An antibody Fv against a viral TFIIE alpha finger

The binder covered a face of short strands, lined with tyrosines and arginines, and the cysteine-bearing loop beside it. The target was a transcription initiation factor IIE alpha finger from an unclassified Caudoviricetes virus.

Target sequence: MAIKIIKPGKTPDTMKRFECACCGCVFEGEREDYRIIYDTATVFAVAMRCPTCGARCYRYETKTRR

Starting Fv: VH: QVQLQESGPGLVKPSETLSLTCTVSGGDILLILIKLGWIRQPPGKGLEWIGSIFGPGDTEYNPSLKSRVTISVDTSKNQFSLKMNSMTAADTAVYYCARKGLSLGEGGYYTIRNDFDYWGQGTLVTVSS VL: QSALTQPPSVSGAPGQRVAISCTGSSANSGGGAPVHWYQQLPRTAPKLLIYGNNKRPSGVPDRFSGSQSGTSASLVITGLQPEDEADYFCQSAYGNFNELVFGTGTKVTVL

Co-folded model of the target and the binder:
Amino acid sequence: MAIKIIKPGKTPDTMKRFECACCGCVFEGEREDYRIIYDTATVFAVAMRCPTCGARCYRYETKTRR
Amino acid sequence: QVQLQESGPGLVKPSETLSLTCTVSGGDILLILIKLGWIRQPPGKGLEWIGSIFGPGDTEYNPSLKSRVTISVDTSKNQFSLKMNSMTAADTAVYYCARKGLSLGEGGYYTIRNDFDYWGQGTLVTVSS
Amino acid sequence: QSALTQPPSVSGAPGQRVAISCTGSSANSGGGAPVHWYQQLPRTAPKLLIYGNNKRPSGVPDRFSGSQSGTSASLVITGLQPEDEADYFCQSAYGNFNELVFGTGTKVTVL
Repeated sequence: MAIKIIKPGKTPDTMKRFECACCGCVFEGEREDYRIIYDTATVFAVAMRCPTCGARCYRYETKTRR
Repeated sequence: QVQLQESGPGLVKPSETLSLTCTVSGGDILLILIKLGWIRQPPGKGLEWIGSIFGPGDTEYNPSLKSRVTISVDTSKNQFSLKMNSMTAADTAVYYCARKGLSLGEGGYYTIRNDFDYWGQGTLVTVSS
Repeated sequence: QSALTQPPSVSGAPGQRVAISCTGSSANSGGGAPVHWYQQLPRTAPKLLIYGNNKRPSGVPDRFSGSQSGTSASLVITGLQPEDEADYFCQSAYGNFNELVFGTGTKVTVL
């Protein structure tokens, strides 16, 4: 049996924007670049090292709808 | 409201290990537990950062203390802990648990800052025979 | 590693302006790390006064202001009030990752 794609799916947008609290660098990381700290019912938190200064950068967002 | 409550012994003998606990209540506890730090202040002296936690297994220490300090979090008990080995009289201080600040970014995400925007009352630890 | 250097004390009469310097060496050089300021009233925990060089948290009076230039930062108190008598600490980070450092502290005396 061969798998046949009838309609291509959409790739999830996993790009995350970070702002370094140490040096002010603004950068983006893909899923393979950042580490997931929490993925709960209410909070999604990720971390990545700043490419400029190496400082730990944390970003979180709530899962609460508007 | 968020509460940070330090607890532990008021008196520690020289060479013994200090164990302190900061209990977190109120607010978004899981988010608070990834942005806490320990700071100490000897009586009549300045503030010294001991270390901060940024998630399980993700801890930063003051290099001058790193060899004898362990900071950990227990999410099941909402507790943030400090262990410090080989205590001496120079370690007599008020020990504070403190929370890092947040900045709101565009699109509803937050950045964790390196300032401490909320502090516990502190607990005095005296090292004396 | 050294703390950020602050004058040990400054003083002023009510209504006057005082300024507190915060100077670093290697931690602040070239990195541009933000400087934060804390007020510590007698027998209390420190309270965040200024973050990100010049931003005031809600509830901090606008007579407190901060600035940074190069490896130096300054906290300015205008319209000095008796309740401003306290210790003041700056805080920043070393540029080689997340090593946080406090200043040596400044006692403000209101005459």

All structures and changes in binding came from computational prediction, with nothing measured at the bench. Numbering runs sequentially along each chain, not by an antibody scheme. Binder residues are marked VH or VL, and unmarked residues belong to the target.

At the start, CDR-H1 lay against Y38 and Y60, CDR-H2 made salt bridges to R35 and R56, and CDR-H3 paired its backbone with Y58 and Y60. VL touched A21, C22 and the stretch from C53 to R56. Each round was built on the running best and compared with it.

1. VH Y109H, in CDR-H3, left predicted binding essentially unchanged. Histidine kept the tyrosine's contact with R59 but lost its hydrogen bond to E19. The pose shifted, giving up several contacts with Y60 while gaining others, including a salt bridge from VH E60 to R49. Gains and losses may have cancelled, and the starting design remained the running best.

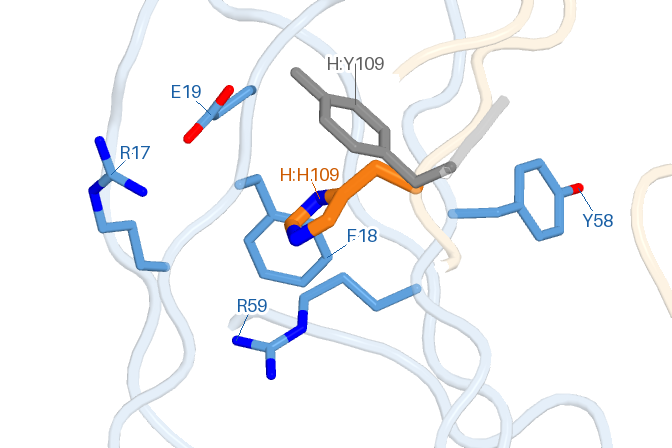
VH Y109H near target R17, E19 and R59, with the old binder laid onto the new pose; in close-ups the old side chain is gray, the new one orange and the target blue. Throughout, dashed lines are the polar contacts of just the one model drawn; only those that persist from model to model count as bonds in the text.

2. VL P34Y, in CDR-L1, greatly improved predicted binding. Proline had reached only A21 and C22, whereas tyrosine extended over C23 and G24 too and made a backbone hydrogen bond with C22. A broad ring probably suited this loop of small residues, and replacing proline also freed an amide NH for hydrogen bonding. This design became the running best.

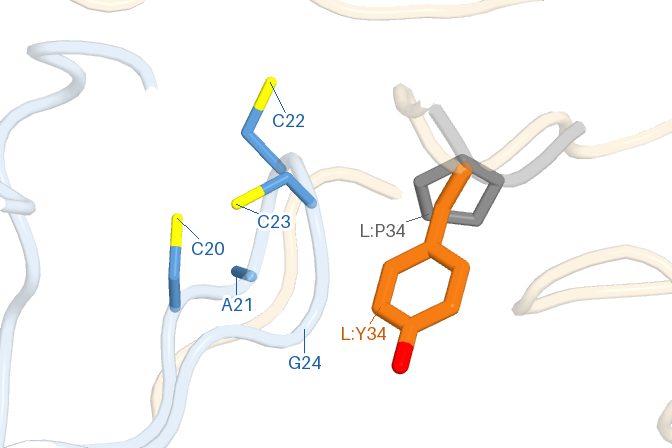
VL P34Y beside target residues C20 to G24.

3. VH G55R with VL Y34V was predicted to destabilize the complex. The arginine gave CDR-H2 a contact with I37, though VH D58 lost its own. Valine retained the backbone bond to C22 but none of the tyrosine's packing along the loop. That loss was a plausible cause, although the swaps were not separated, and neither was kept.

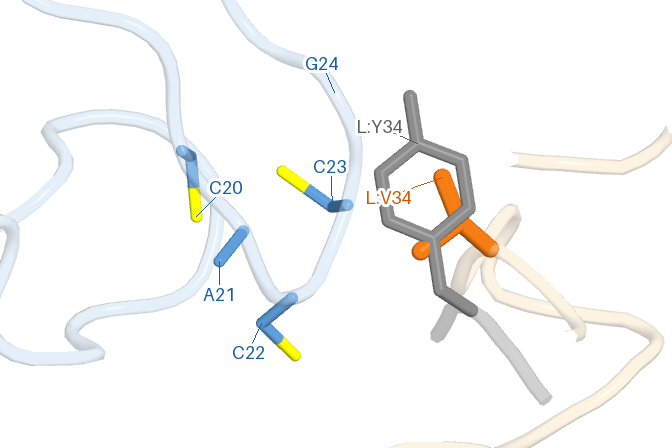
VL Y34V at the target's C20 to G24 segment.

4. VH I32L, VH L33Q and VL F97V together improved predicted binding. Neither CDR-H1 position had held a steady contact before. Now VH L32 lay against Y38 and hydrogen-bonded to it through its backbone, while VH Q33 met V43 and Y60; the flanking VH L31 and VH I34 lost contacts. In CDR-L3, the phenylalanine had by then only grazed R49, and the smaller valine settled against C22, C53, G54 and A55. All three swaps entered the running best, with the credit undivided.

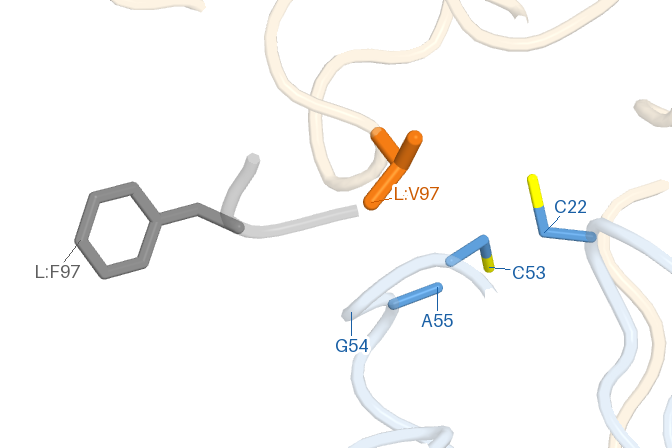
VL F97V with target C22, C53, G54 and A55, the old binder laid onto the new pose.

5. With VH F54I, VH G55S and VH Y109F, predicted binding was reduced. In CDR-H2, the phenylalanine had spanned Y38, A45 and Y58. Isoleucine kept Y58 and reached Y60, but gave up Y38 and A45, while the new serine touched Y38. VH F109 lacked the hydroxyl needed to hydrogen-bond to E19, and VH L32 lost its packing against Y38. Any of these losses could have mattered, and the set was dropped.

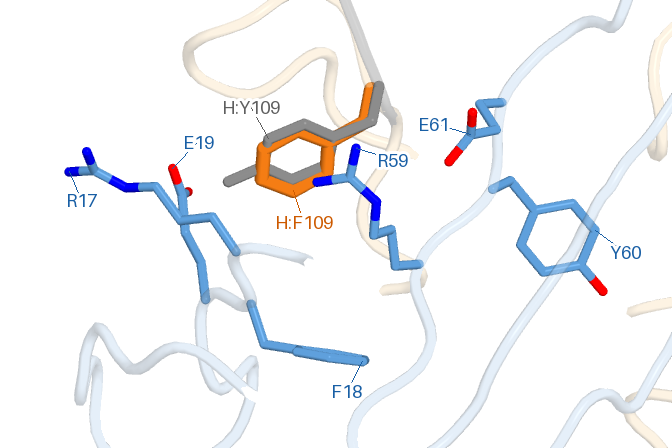
VH Y109F among target R17, E19, R59 and Y60.

6. VH E60W, in CDR-H2, reduced predicted binding. Tryptophan rested against R56 and hydrogen-bonded to Y58, but could not replace the glutamate's salt bridge to R56. CDR-L3 gained backbone hydrogen bonds, while VH F54 lost Y38 and A45. A compact acid seemed better suited to this arginine-rich edge than a bulky ring, and the glutamate stayed.

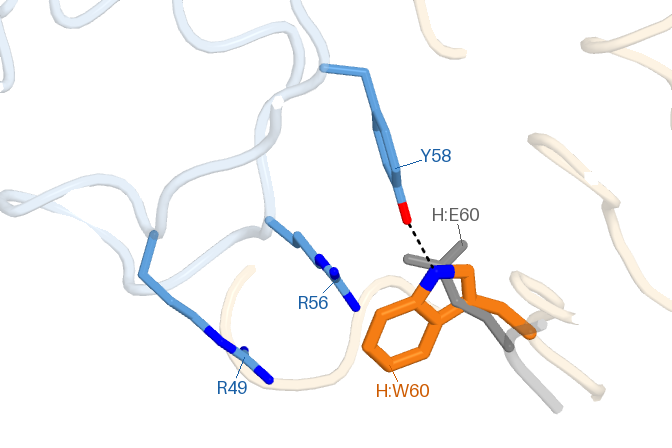
VH E60W with target R49, R56 and Y58.

7. VH I29T and VH D58E were together predicted to stabilize the complex. VH position 29 made no lasting contact as either residue. The glutamate preserved the aspartate's salt bridge to R35, its packing against I37 and Y58, and its hydrogen bond to Y58, but gave up the bridge to R56. Elsewhere, VH L32 gained V43. These contacts did not readily explain the improvement. Both swaps joined the running best.

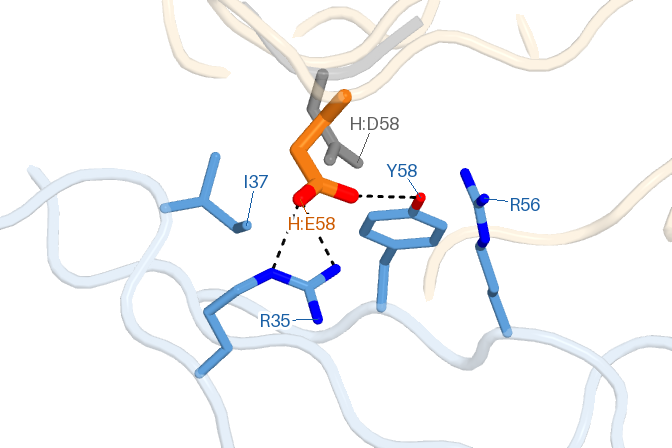
VH D58E with target R35, I37, R56 and Y58.

8. The reversal VH E58D reduced predicted binding, even though it restored the salt bridge to R56. CDR-H1 rearranged its contacts: VH L32 lost Y38 and V43, and VH Q33 lost Y60, with VH L31 and VH I34 partly filling in. Because the threonine remained, this round isolated a benefit from glutamate, which was retained. Its extra methylene may have let it hold R35 while CDR-H1 sat more favorably.

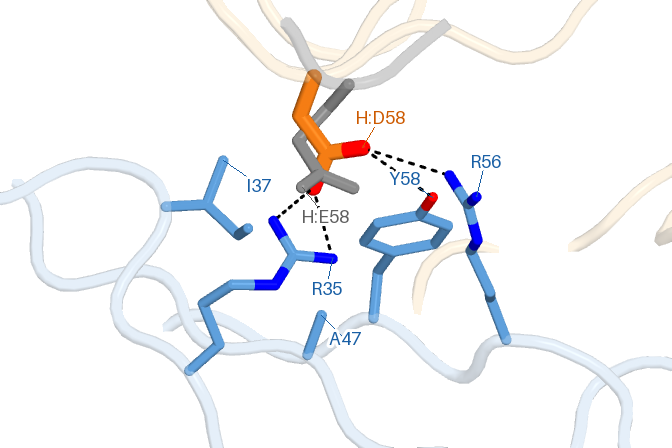
VH E58D with target R35, I37, A47, R56 and Y58.

9. VH T111Y, in CDR-H3, was predicted to destabilize the complex. Threonine had touched E19, and tyrosine reached F18 as well, but VH Y109 lost its hydrogen bond to E19. The larger ring may have crowded its neighbor, so the added contact came at a price. Threonine was kept.

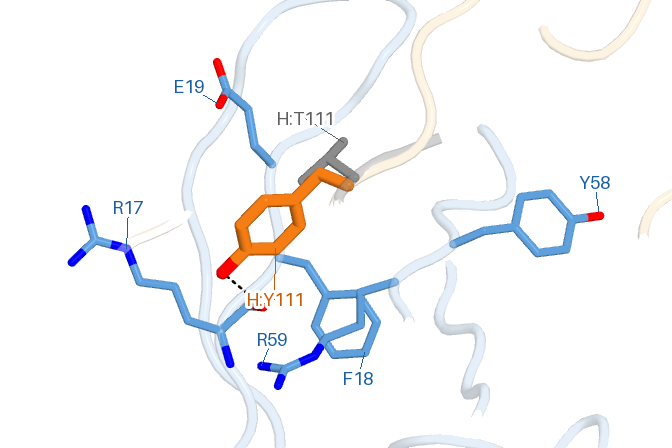
VH T111Y near target R17, F18, E19 and R59.

10. After VL G95K, in CDR-L3, predicted binding was reduced. Glycine had made no steady contact, and lysine only brushed C53. Across the interface, VH L32 and VH F54 lost their packing against Y38, and VH K35 lost Y58, despite gains at VH E60 and VH Y109. The lysine apparently offered too little to offset that disturbance and was discarded.

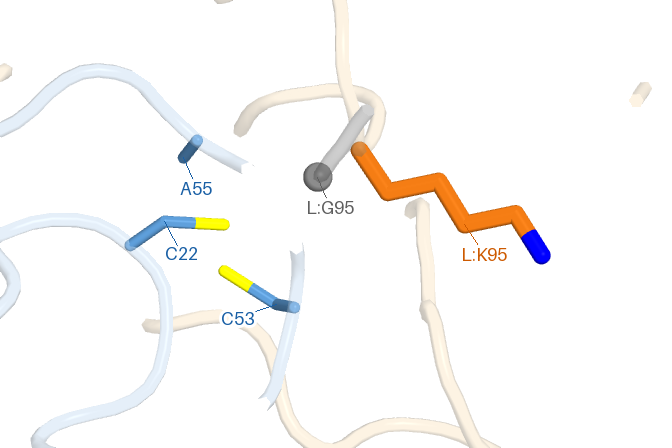
VL G95K near target C22, C53 and A55.

11. VL G95W reduced predicted binding too. Unlike glycine, tryptophan made firm contact with C53. Hydrogen bonds to Y38 and Y58 appeared elsewhere, but the one from the VH T59 backbone to R56 disappeared. With two very different side chains both disfavored, the loop may have needed glycine's small size or backbone freedom. The running best stood.

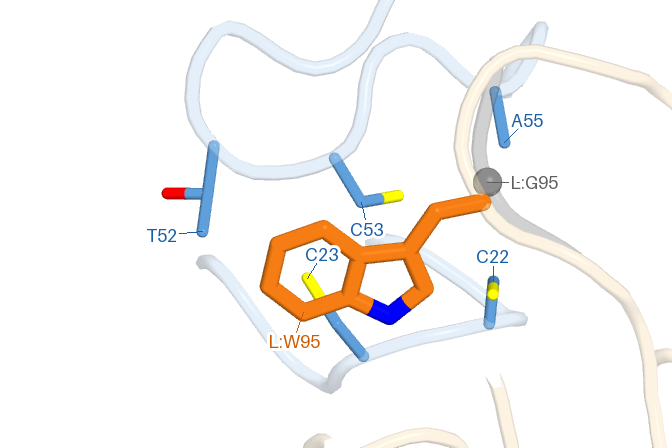
VL G95W near target C22, C23, T52, C53 and A55.

12. The combination of VH L32V, VH P56K and VL Y34V was predicted to destabilize the complex. VH V32 kept Y38 and V43 but fell short of T40, and the lysine gave up the proline's contact with Y38. VL V34 held C22 and C23 but lost A21 and G24. Each swap thus covered less of the target, which probably outweighed new contacts from CDR-L3. None was carried forward.

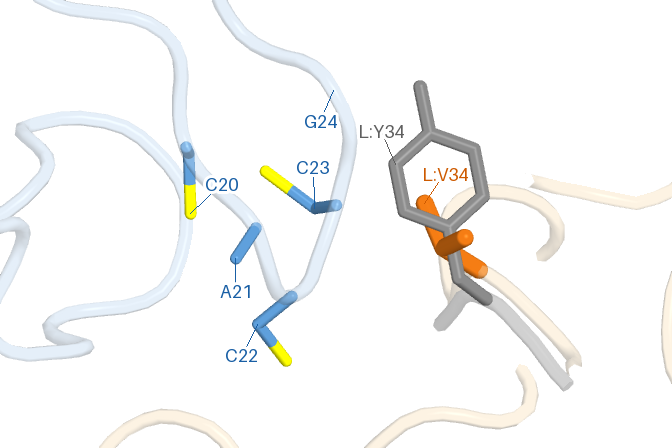
VL Y34V next to target C20, A21, C22, C23 and G24.

13. VH T111R, VH I112M and VL Y34F sharply reduced predicted binding. Arginine added a salt bridge to E19, and phenylalanine reproduced the tyrosine's loop contacts. Methionine still lay against Y58 and Y60 but lost the isoleucine's backbone bond with Y58, while VH L32 and VH Q33 lost contacts. Since beta-branched residues favor an extended backbone, replacing two of them may have loosened the strand pairing. No swap was isolated, and all were dropped.

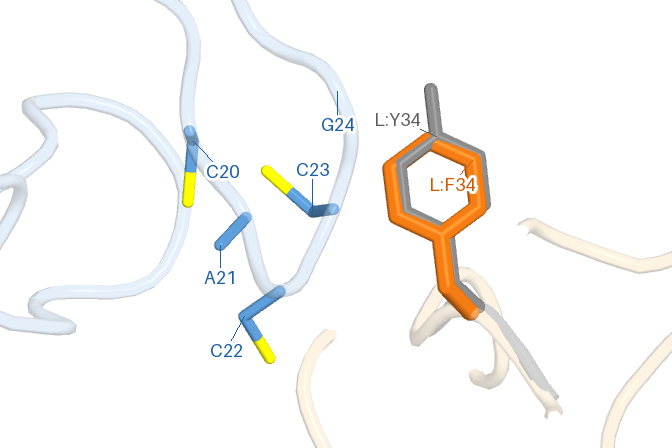
VL Y34F alongside target residues C20 to G24.

14. VH Y109R with VH Y110L was predicted to destabilize the complex severely. The first tyrosine had engaged R17, E19 and R59, and the second had lain against Y60 and paired with its backbone. The variant could not be placed reliably on the target, so its contacts could not be read. Putting an arginine between two target arginines while removing both rings was a possible cause. The tyrosines stayed.

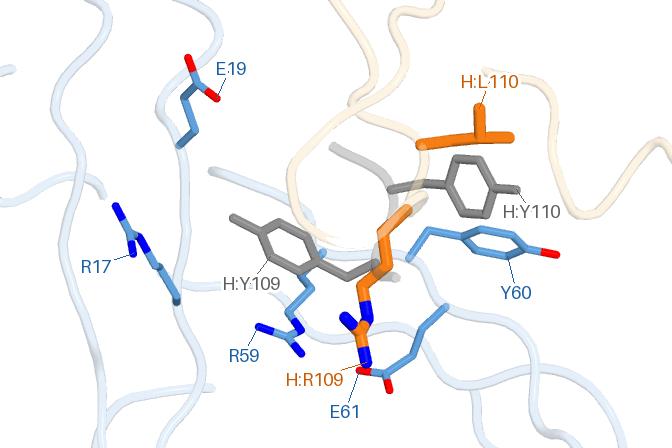
VH Y109R and VH Y110L with target R17, E19, R59, Y60 and E61.

15. For VH Y109F, VL G32L and VL G95S, predicted binding was reduced. Phenylalanine packed more broadly, from R17 to E19 and against R59, but lost the hydrogen bond to E19. The leucine, like the glycine before it, only skimmed C22 and C23. Serine hydrogen-bonded to the C53 backbone, yet VH L32 and VH Q33 again lost contacts. The result fitted a preference for VL G95 without proving it, and the set was not kept.

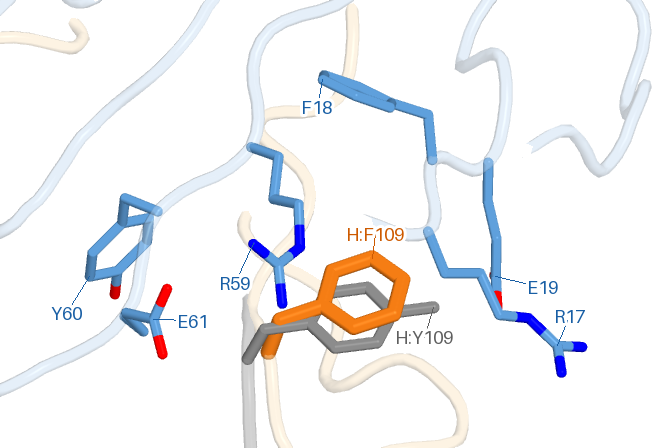
VH Y109F with target R17, F18, E19 and R59.

16. VL N98I, in CDR-L3, made no appreciable difference to predicted binding. The asparagine's hydrogen bond to the R56 backbone was lost, and isoleucine made only glancing contact with R49. That bond therefore seemed to contribute little, and the running best kept its asparagine.

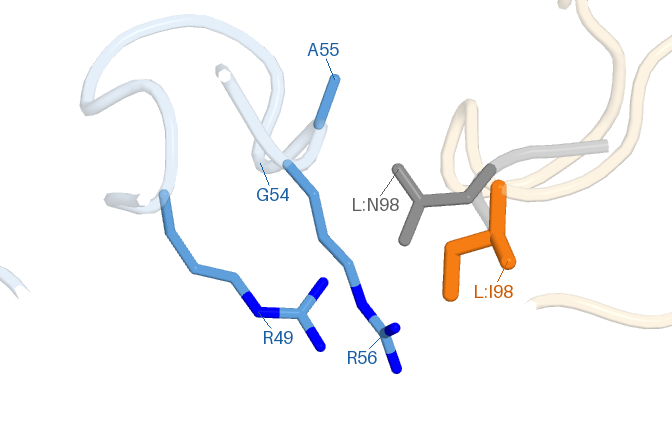
VL N98I near target R49, G54, A55 and R56.

The best design overall came from round 7 and carried VH I29T, I32L, L33Q and D58E with VL P34Y and F97V. Its predicted binding was greatly improved over the start, and its interface was modelled with confidence, although VL V97 no longer held a steady contact.

Final Fv: VH: QVQLQESGPGLVKPSETLSLTCTVSGGDTLLLQIKLGWIRQPPGKGLEWIGSIFGPGETEYNPSLKSRVTISVDTSKNQFSLKMNSMTAADTAVYYCARKGLSLGEGGYYTIRNDFDYWGQGTLVTVSS VL: QSALTQPPSVSGAPGQRVAISCTGSSANSGGGAYVHWYQQLPRTAPKLLIYGNNKRPSGVPDRFSGSQSGTSASLVITGLQPEDEADYFCQSAYGNVNELVFGTGTKVTVL

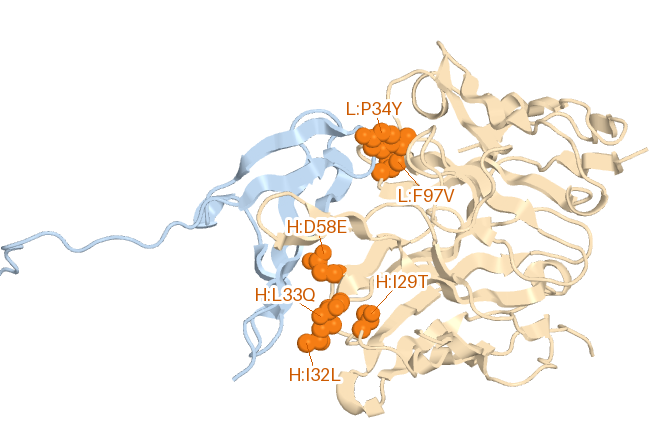
The whole final complex, with the target pale blue, the binder pale orange and side chains that differ from the start as orange spheres.

Against this target, the predictions favored a broad ring at VL 34 covering A21 to G24, and tyrosine there gave the clearest single gain. They favored a CDR-H3 paired with the backbone of Y58 and Y60, with tyrosine at VH 110, isoleucine at VH 112 and a small threonine at VH 111. Tyrosine at VH 109 could hydrogen-bond to E19, though histidine was tolerated in the starting design. The patch around Y38 and V43 appeared to suit leucine at VH 32, glutamine at VH 33, phenylalanine at VH 54 and proline at VH 56, on evidence from combined swaps only. Near R35 and R56, glutamate was preferred at both VH 58 and VH 60.

The predictions disfavored bulky rings at VH 60 and VH 111, replacing VL G95, and losing both CDR-H3 tyrosines together. An extra salt bridge or contact often brought no predicted benefit when established contacts elsewhere, especially around Y38, Y58 and Y60, were lost with it.